# Reading a nanobody's interface with a bacterial methyltransferase

The starting design is a 117-residue nanobody that sits mainly against loops of its target, a bacterial methylated-DNA--[protein]-cysteine S-methyltransferase. Every structure and binding effect here is predicted by computation rather than measured.

Target sequence: MILKGTKFQLKVWKYLKSIPKGELRTYSQVAIAIKKPKAVRAVANAIGKNPYAPKIPCHRVIRSDGSLGGYSGKGGINTKRKLLKLEGILL

Starting design: QLQLVESGGGLVQAGGSMRLSCAASGSISGHRIGWHRQAPGKQRELVAAILAGSTQYDDSVKGRFTISRDNTKNTVYLQMNSLKVEDTAVYYCARLNIGTHGVTQYWGQGTQVTVSS

In silico complex, binder last:
């Protein structure tokens, strides 16, 4: 699959692809993982602009308080909750 | 390894009260602890959650249920007042363990709450 986006978006999206089914990350953890720990807001924006959901699993990223946050894919937050439930995660 | 042990379930008459406890084998500070329930024939759903000073409640239990914690005992409580037959369910404690590199959800074994009319 060829991904199209900014250099920063591609870095974020490539990392998201590596998150296994049944695992979660916070937005801060994603920022740390791509070696841009101060860029949490920019990471959240890149995740929100993911046009490849659910193949790039942005639904596996949540807020640091454990709340779902947003979901850019079809169906919004309800779809995110359902995808996570299928992966054994109830938030 | 982290363990969660629920207690306090049982039989109670409608209008009554009951307190559930969830004792964790490690520190609960900085982690989200929640109560979920699964009624017969229904899917498991969030009832209440607590992280630091923030609480969250399902609309069906607001004003009747209160989640609280005691960090010195690594225990989270669910105080259930004005119980209704509809509150009958298995209640599960869940912990969202927010680590350095990942987030993991842990579950207790569940405790049955039965509300009789």
């Amino acid at each position: 699959m060829i991904l199209k986006g900014t250099k920063f978006q591609l870095k974020v999206w490539k990392y998201l692809k590596s998150i296994p089914k049944g695992e979660l990350r916070t937005y801060s953890q994603v920022a740390i993982a791509i070696k841009k720990p101060k860029a949490v807001r920019a990471v959240a924006n890149a995740i929100g602009k993911n046009p490849y959901a659910p193949k790039i699993p942005c639904h596996r990223v949540i807020r640091s308080d454990g709340s779902l946050g947003g979901y850019s894919g079809k169906g919004g937050i309800n779809t995110k909750r359902k995808l996570l439930k299928l992966e054994g995660i109830l938030l | 390894q982290l363990q969660l042990v629920e207690s306090g379930g049982g039989l109670v008459q409608a209008g009554g009260s009951m307190r559930l406890s969830c004792a964790a084998s490690g520190s609960i500070s900085g982690h989200r602890i929640g109560w979920h329930r699964q009624a017969p024939g229904k899917q498991r759903e969030l009832v209440a959650a607590i992280l630091a000073g923030s609480t969250q409640y399902d609309d069906s239990v607001k004003g009747r249920f209160t989640i609280s914690r005691d960090n010195t005992k690594n225990t989270v409580y669910l105080q259930m007042n004005s119980l209704k037959v509809e509150d009958t369910a298995v209640y599960y404690c869940a912990r969202l363990n927010i680590g350095t590199h990942g987030v993991t959800q842990y579950w207790g074994q569940g405790t049955q709450v039965t509300v009789s009319s």

Residues are numbered sequentially along each chain, with no antibody numbering scheme. The binder's third hypervariable loop, CDR3, forms backbone hydrogen bonds with target Leu24, Arg25 and Gln29. Arg32 in CDR1 rests on target Gly66, and Leu51 in CDR2 on target Asp65. The binder's framework residues His36, Arg44 and Trp107 gather around target Leu90. Each design below is made from the best design so far and compared with it.

## 1. V103D

Does V103D make the binder stick better in the prediction? No, it makes predicted binding far worse. Binder Val103 pairs its backbone with target Leu24 and lies against Leu24 and Arg25. With aspartate, the binder has no reliable placement, perhaps because burying a charge beside leucine is costly. Valine stays.

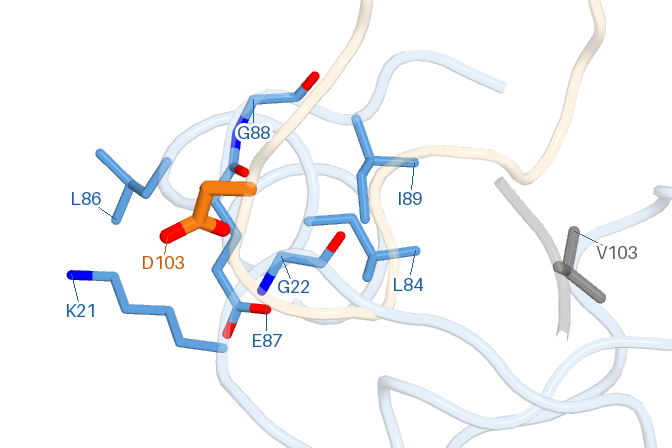
V103D, laid onto the earlier design's pose, with the old side chain gray, the new one orange and target residues, including Lys21, Leu86 and Glu87, blue. Each close-up shows one of several predicted models, with close polar atoms joined by dashes; some don't hold up in repeat predictions, and the text doesn't count them.

## 2. V103F

Which word fits the V103F design's predicted binding: stronger or weaker? Weaker, by a wide margin. Phenylalanine is hydrophobic like valine, but its ring may be too large for the space beside target Leu24 and Arg25. The modelled complex is too uncertain to confirm this, and the mutation is dropped.

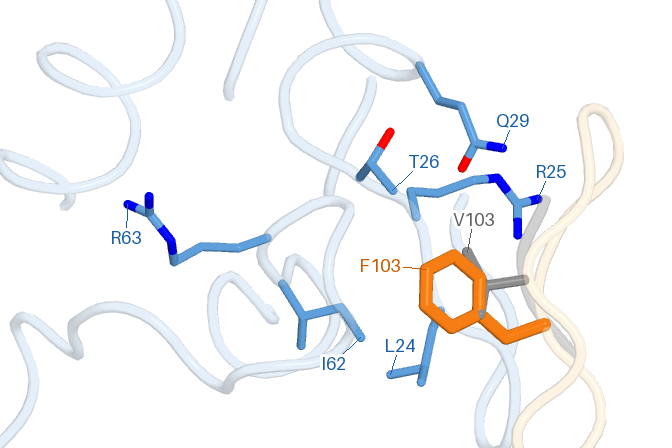
V103F with target Leu24, Arg25, Thr26, Gln29, Ile62 and Arg63.

## 3. V103I

Which direction does computed binding move with V103I? Downward. Isoleucine adds only one carbon to valine, yet the binder again lacks a dependable pose. This suggests a close fit against target Leu24 and Arg25. The start remains the best design so far.

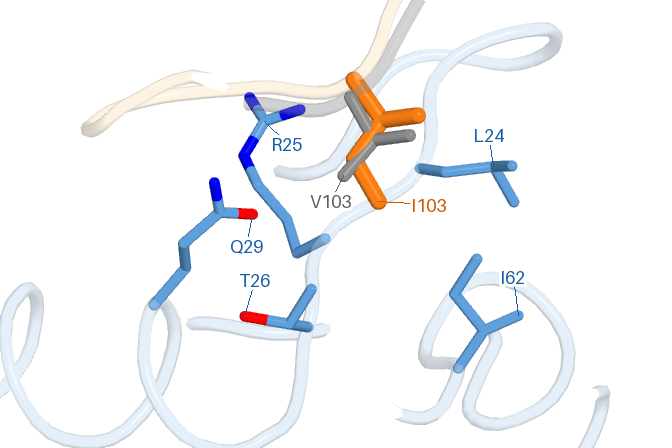
V103I with target Leu24, Arg25, Thr26, Gln29 and Ile62.

## 4. G99S/G102S/Q105I

Would G99S/G102S/Q105I be a stronger or a weaker candidate? Neither; its predicted binding seems equivalent. Both serines keep the glycines' backbone hydrogen bonds to target Gln29. Binder Ile105 trades a hydrogen bond to the backbone of target Leu90 for contact with Leu91. Elsewhere, binder Ile98 meets target Thr26, while binder Leu96 leaves target Leu91. These changes may offset one another, and none is carried forward.

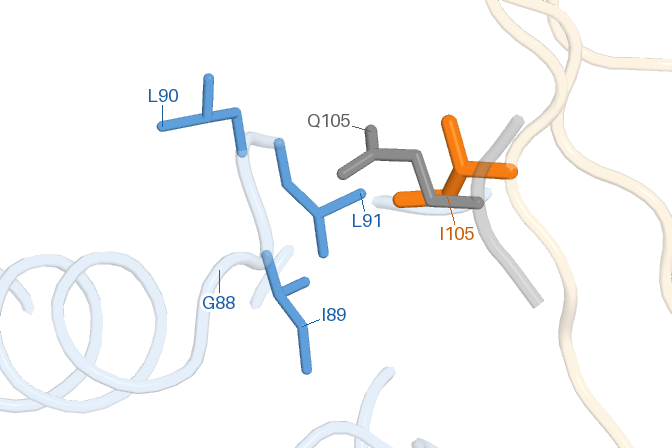
Q105I with target Gly88, Ile89, Leu90 and Leu91.

## 5. H101V

In your view, is H101V expected to tighten binding? No, predicted binding stays roughly where it was. Binder His101 bonds to target Arg25 through its own backbone, and valine does the same, which probably explains the tolerance. Histidine stays.

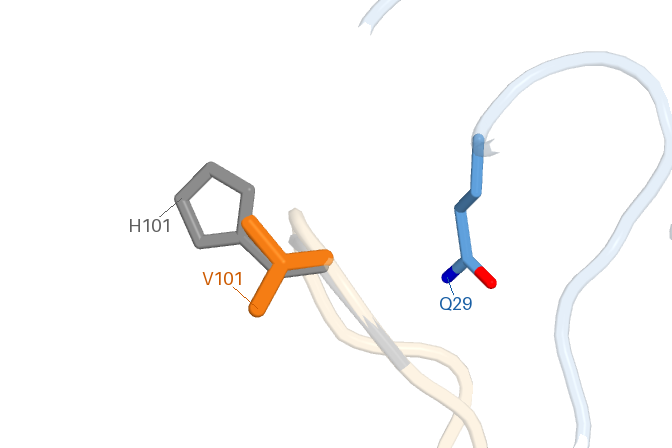
H101V with target Gln29.

## 6. R32V/I98P/V103L

Is modelled binding stronger or weaker with R32V/I98P/V103L? Much weaker. Beforehand, binder Arg32 rests on target Gly66, and binder Ile98 grazes target Thr26, Gln29 and Ser64. Afterward, the binder cannot be placed with confidence. Proline could distort CDR3, and leucine could crowd target Leu24, but no single mutation can be blamed. All are discarded.

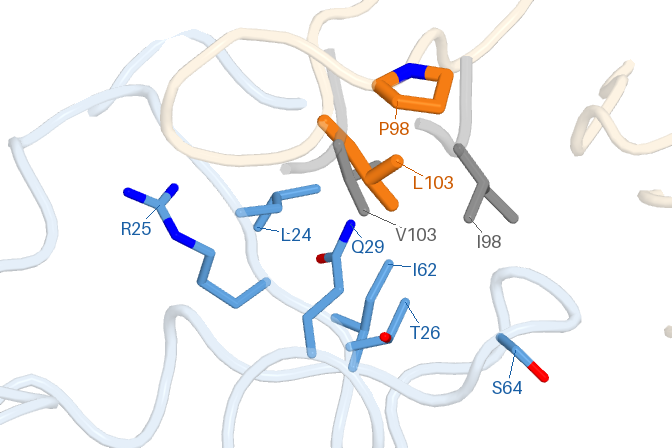
V103L and I98P with target residues including Leu24, Thr26, Gln29 and Ser64.

## 7. V103T

Which way does predicted binding move with V103T? Upward. Binder Thr103 keeps the backbone pairing and packing with target Leu24, gives up packing against Arg25, and adds a hydrogen bond to target Gln29. Binder Gln105 also gains contact with target Ile89. Threonine has nearly valine's shape, with a hydroxyl replacing a methyl, so it plausibly fits the same space while satisfying a polar neighbor. This becomes the best design so far.

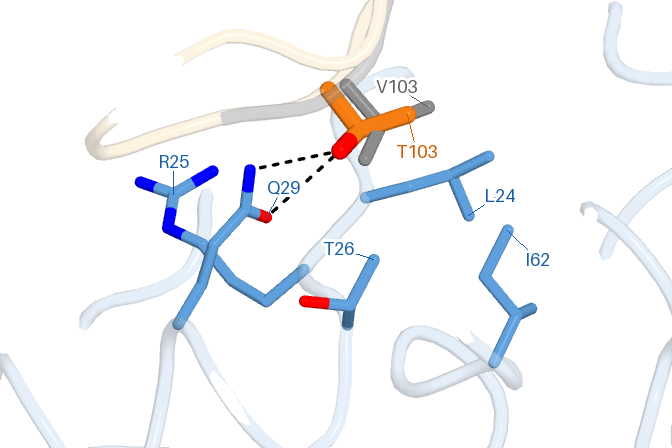
V103T with target Leu24, Arg25, Thr26, Gln29 and Ile62.

## 8. H31Y

Would H31Y make a stronger or a weaker candidate? Far weaker, the prediction suggests. Binder His31, in CDR1, has no steady contact with the target, and with tyrosine the whole pose becomes uncertain. The contacts do not explain the loss. Histidine stays.

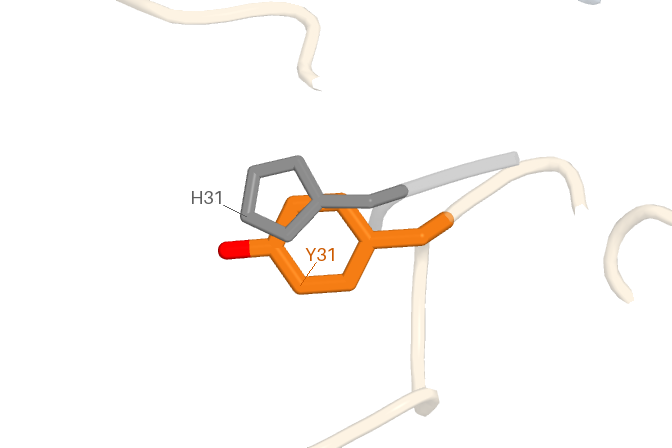
H31Y, with no target residue close enough to be drawn.

## 9. G99K

Is G99K predicted to help the binder stick? No, it makes computed binding far worse. Binder Gly99 bonds through its backbone to target Gln29, whereas the lysine design finds no convincing placement. Serine is tolerated here in design 4, so lysine's length or charge is a likelier problem than a strict need for glycine. The mutation is dropped.

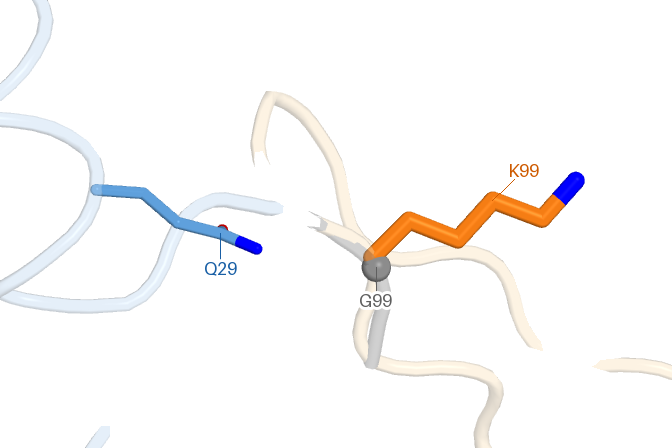
G99K with target Gln29.

## 10. G102K

Pick the word for predicted binding with G102K: stronger or weaker? Stronger. Binder Lys102 keeps glycine's backbone hydrogen bond to target Gln29, forms a salt bridge with target Glu23 and lies along target Arg25. Its long chain offers a packing surface and its positive tip complements the glutamate, apparently outweighing the loss of packing between binder Arg32 and target Gly66. G102K joins V103T in the best design so far.

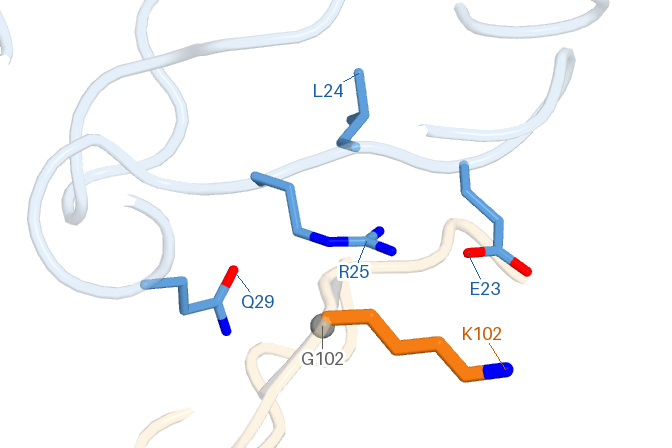
G102K with target Glu23, Leu24, Arg25 and Gln29.

## 11. L51V/H101V/T103V

Where does computed binding go with L51V/H101V/T103V? Sharply downward. Binder Val51 still touches target Asp65, and binder Val101 keeps the backbone bond to target Arg25. Binder Val103 gains packing against target Arg25 and Ile62 but loses the hydrogen bond to Gln29. Design 7 suggests that this bond matters, although shortening binder Leu51 may also contribute, as may a lost bond between binder Gln43 and target Lys85. None of the mutations is kept.

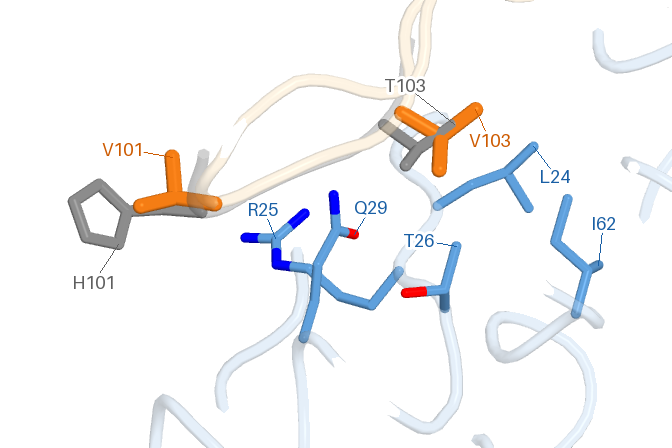
T103V and H101V with target Leu24, Arg25, Thr26, Gln29 and Ile62.

## 12. R32M

Would the R32M design be a stronger or a weaker candidate? Much weaker, it seems from the prediction. Binder Arg32 only brushes target Asp65, Gly66 and Leu91, and methionine brushes Gly66 alone, while binder Ile98 gains contact with target Ser64. Such light contacts explain little, but arginine's positive charge may be useful near target Asp65. Arginine stays.

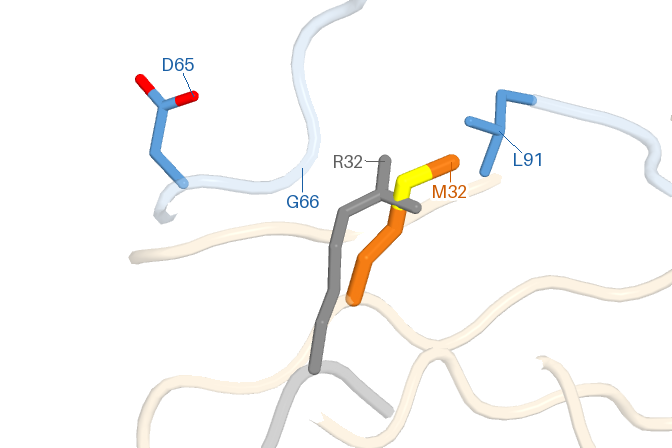
R32M with target Asp65, Gly66 and Leu91.

## 13. G99L/H101Y/K102D

Does G99L/H101Y/K102D improve the binder's modelled grip? No, predicted binding is far worse. The original residues make backbone hydrogen bonds to target Gln29 and Arg25, and binder Lys102 pairs with target Glu23. The new design has no trustworthy pose. Aspartate could repel that glutamate, and leucine could be too bulky at binder position 99, but the effects cannot be separated. The set is discarded.

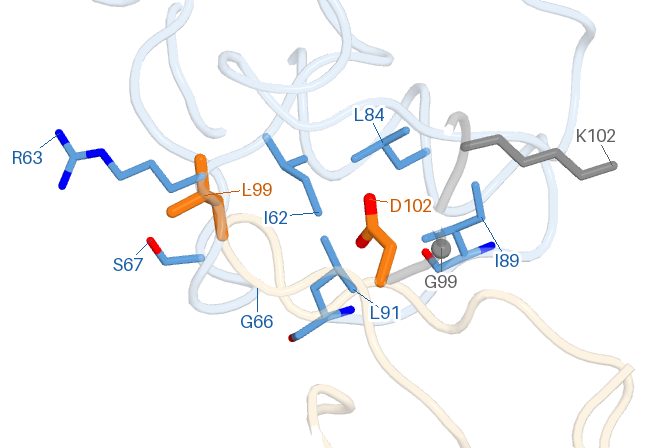
K102D and G99L, laid onto the earlier design's pose, with target residues including Ile62, Arg63, Ile89 and Leu91.

## 14. Q105F

Stronger or weaker: which describes predicted binding with Q105F? Weaker. Binder Gln105 bonds to the backbone of target Leu90, which the phenyl ring cannot do, and Phe105 leans on target Leu91 instead. The binder's Arg32 and Gln56 gain contacts, while its Gln43, Leu51 and Leu96 lose some. The exchange appears unfavorable in this setting, so glutamine stays.

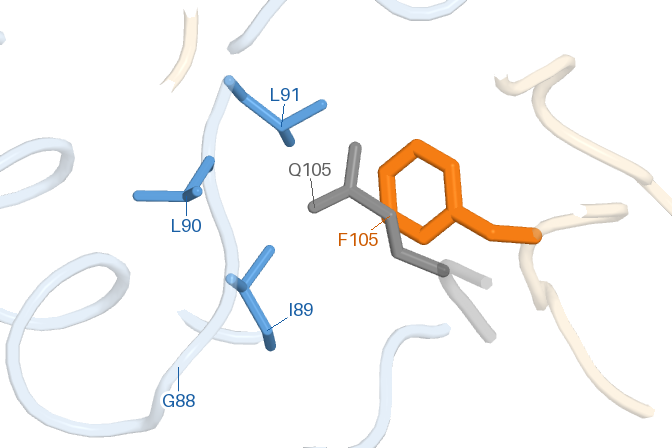
Q105F with target Gly88, Ile89, Leu90 and Leu91.

## 15. H31Y

Which direction does modelled binding move with H31Y, now that binder Lys102 is present? Steeply downward. Neither histidine nor tyrosine holds a steady contact with the target, and binder Ile98 actually gains packing against target Ser64. The contacts leave the drop unexplained, and the best design so far is unchanged.

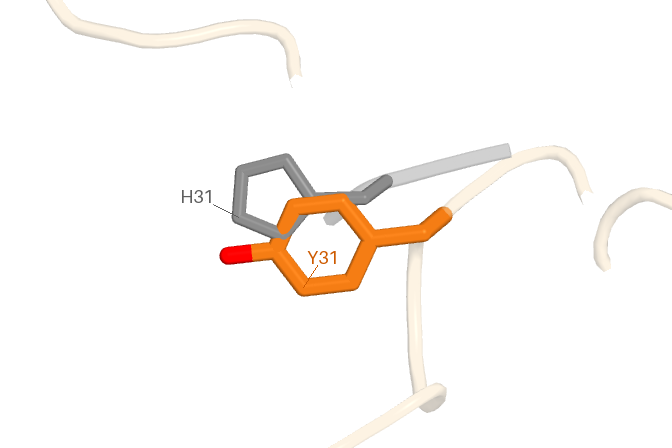
H31Y, with no target residue near enough to appear.

## 16. R32Y

Is R32Y a stronger or a weaker candidate? Far weaker, as computed. Binder Tyr32 settles against target Gly66, which arginine only grazes, and binder Ile98 meets target Ser64. Added packing evidently guarantees nothing. Like methionine, tyrosine removes a positive charge near target Asp65, a possible common cause. Arginine is retained.

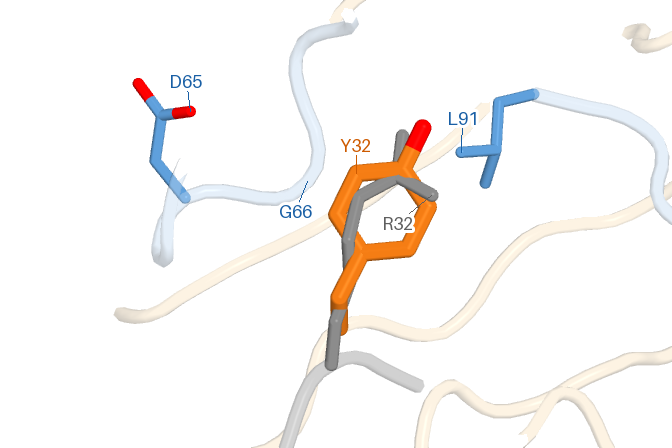
R32Y with target Asp65, Gly66 and Leu91.

## 17. H31Y/A52Y/Q105F

Would you expect H31Y/A52Y/Q105F to make the binder stick better? Yes, it improves predicted binding. Binder Phe105 gives up glutamine's bond to target Leu90 and nestles among target Leu24, Ile89 and Leu91, a hydrophobic patch suited to its ring. Binder Tyr31 lightly touches target Ser64 and Asp65, and binder Tyr52 grazes that same aspartate; neither position has a steady contact beforehand. Binder Arg32 now pairs backbones with target Asp65 and rests against Gly66 and Leu91, although the binder's Gln43, Leu96 and Trp107 lose contacts.

H31Y and Q105F each lower predicted binding alone, so context matters. The combination may seat the binder differently, but A52Y is never tested alone and cannot take the credit. All three mutations are carried forward.

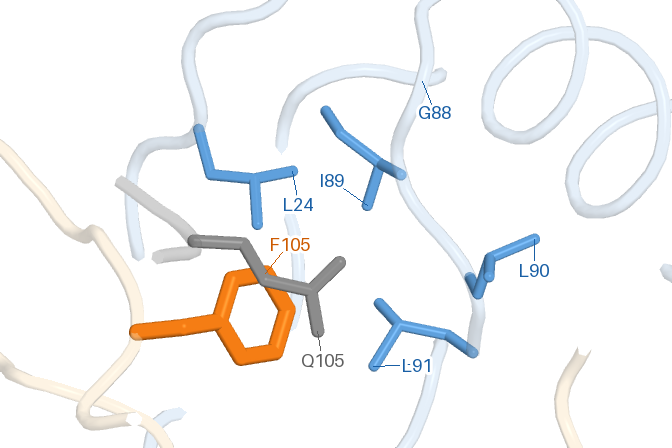
Q105F with target Leu24, Gly88, Ile89, Leu90 and Leu91.

## 18. Q56R/I98V/F105Y

Which word suits computed binding with Q56R/I98V/F105Y: stronger or weaker? Weaker. Binder Gln56 only skims target Arg81 and Leu91, whereas arginine presses against Arg81, bringing like charges together. Binder Val98 keeps isoleucine's contacts with target Thr26 and Ser64. Binder Tyr105 bonds to the backbone of target Leu90 but leaves the hydrophobic patch, and binder Leu96 parts from target Ile62. Repulsion and lost packing are both plausible causes. The set is dropped.

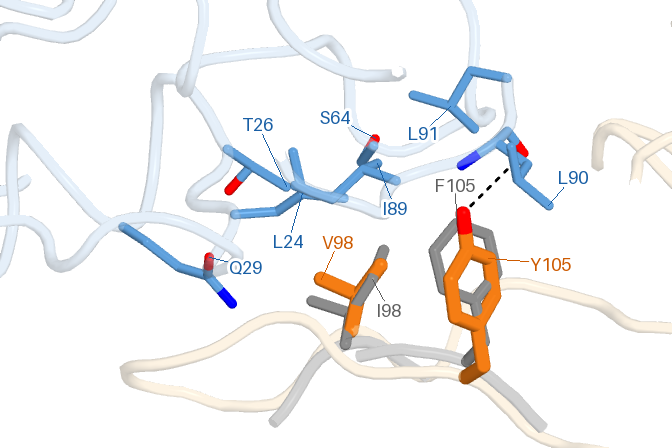
F105Y and I98V with target residues including Leu24, Thr26, Ser64, Leu90 and Leu91.

## 19. H101E

Which way does predicted binding move with H101E? Nowhere; it stays about flat. Binder Glu101 keeps histidine's backbone hydrogen bond to target Arg25 but forms no salt bridge with it. As with valine, the side chain seems to matter little, and histidine stays.

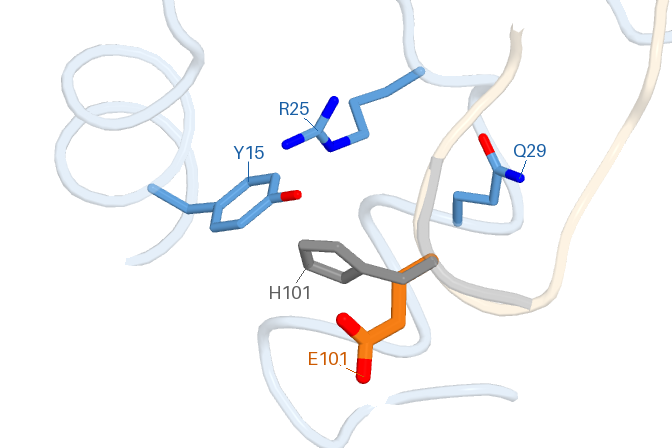
H101E with target Tyr15, Arg25 and Gln29.

## What this target wants from a binder

The best design overall is design 17, which carries H31Y/A52Y/G102K/V103T/Q105F and is predicted to bind far better than the start, with a confidently modelled interface.

Final sequence: QLQLVESGGGLVQAGGSMRLSCAASGSISGYRIGWHRQAPGKQRELVAAILYGSTQYDDSVKGRFTISRDNTKNTVYLQMNSLKVEDTAVYYCARLNIGTHKTTFYWGQGTQVTVSS

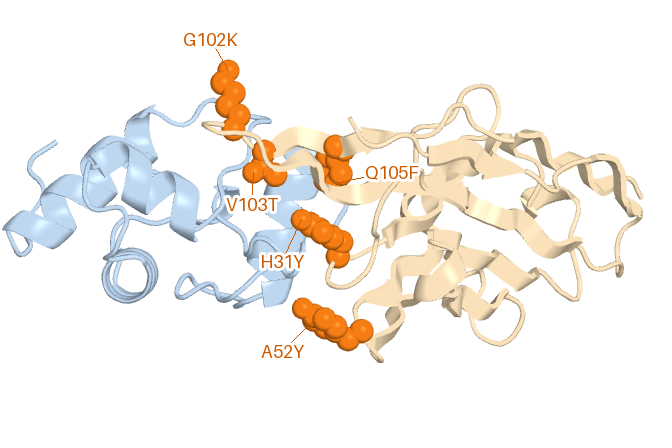
The whole final complex, with the target pale blue, the binder pale orange and the side chains that differ from the start as orange spheres.

The predictions favor a CDR3 whose backbone bonds to target Leu24, Arg25 and Gln29. Along that loop, they prefer a small, hydroxyl-bearing threonine at 103 and a positive lysine at 102 that reaches target Glu23. Binder position 99 does best when small, while 101 accepts histidine, valine or glutamate.

They also favor phenylalanine at binder position 105 against target Leu24, Ile89 and Leu91, though here only alongside the tyrosines at binder positions 31 and 52. Arginine is preferred at binder position 32, near target Asp65 and Gly66. The binder's Leu51, Leu96 and Ile98 supply further packing, and its His36 and Arg44 lie against target Leu90.

The predictions argue against extra bulk or a negative charge at binder position 103, long side chains at 99 and replacing Arg32. With less certainty, since the evidence comes from combined mutations, they also discourage placing a negative charge near target Glu23 or a positive one near target Arg81.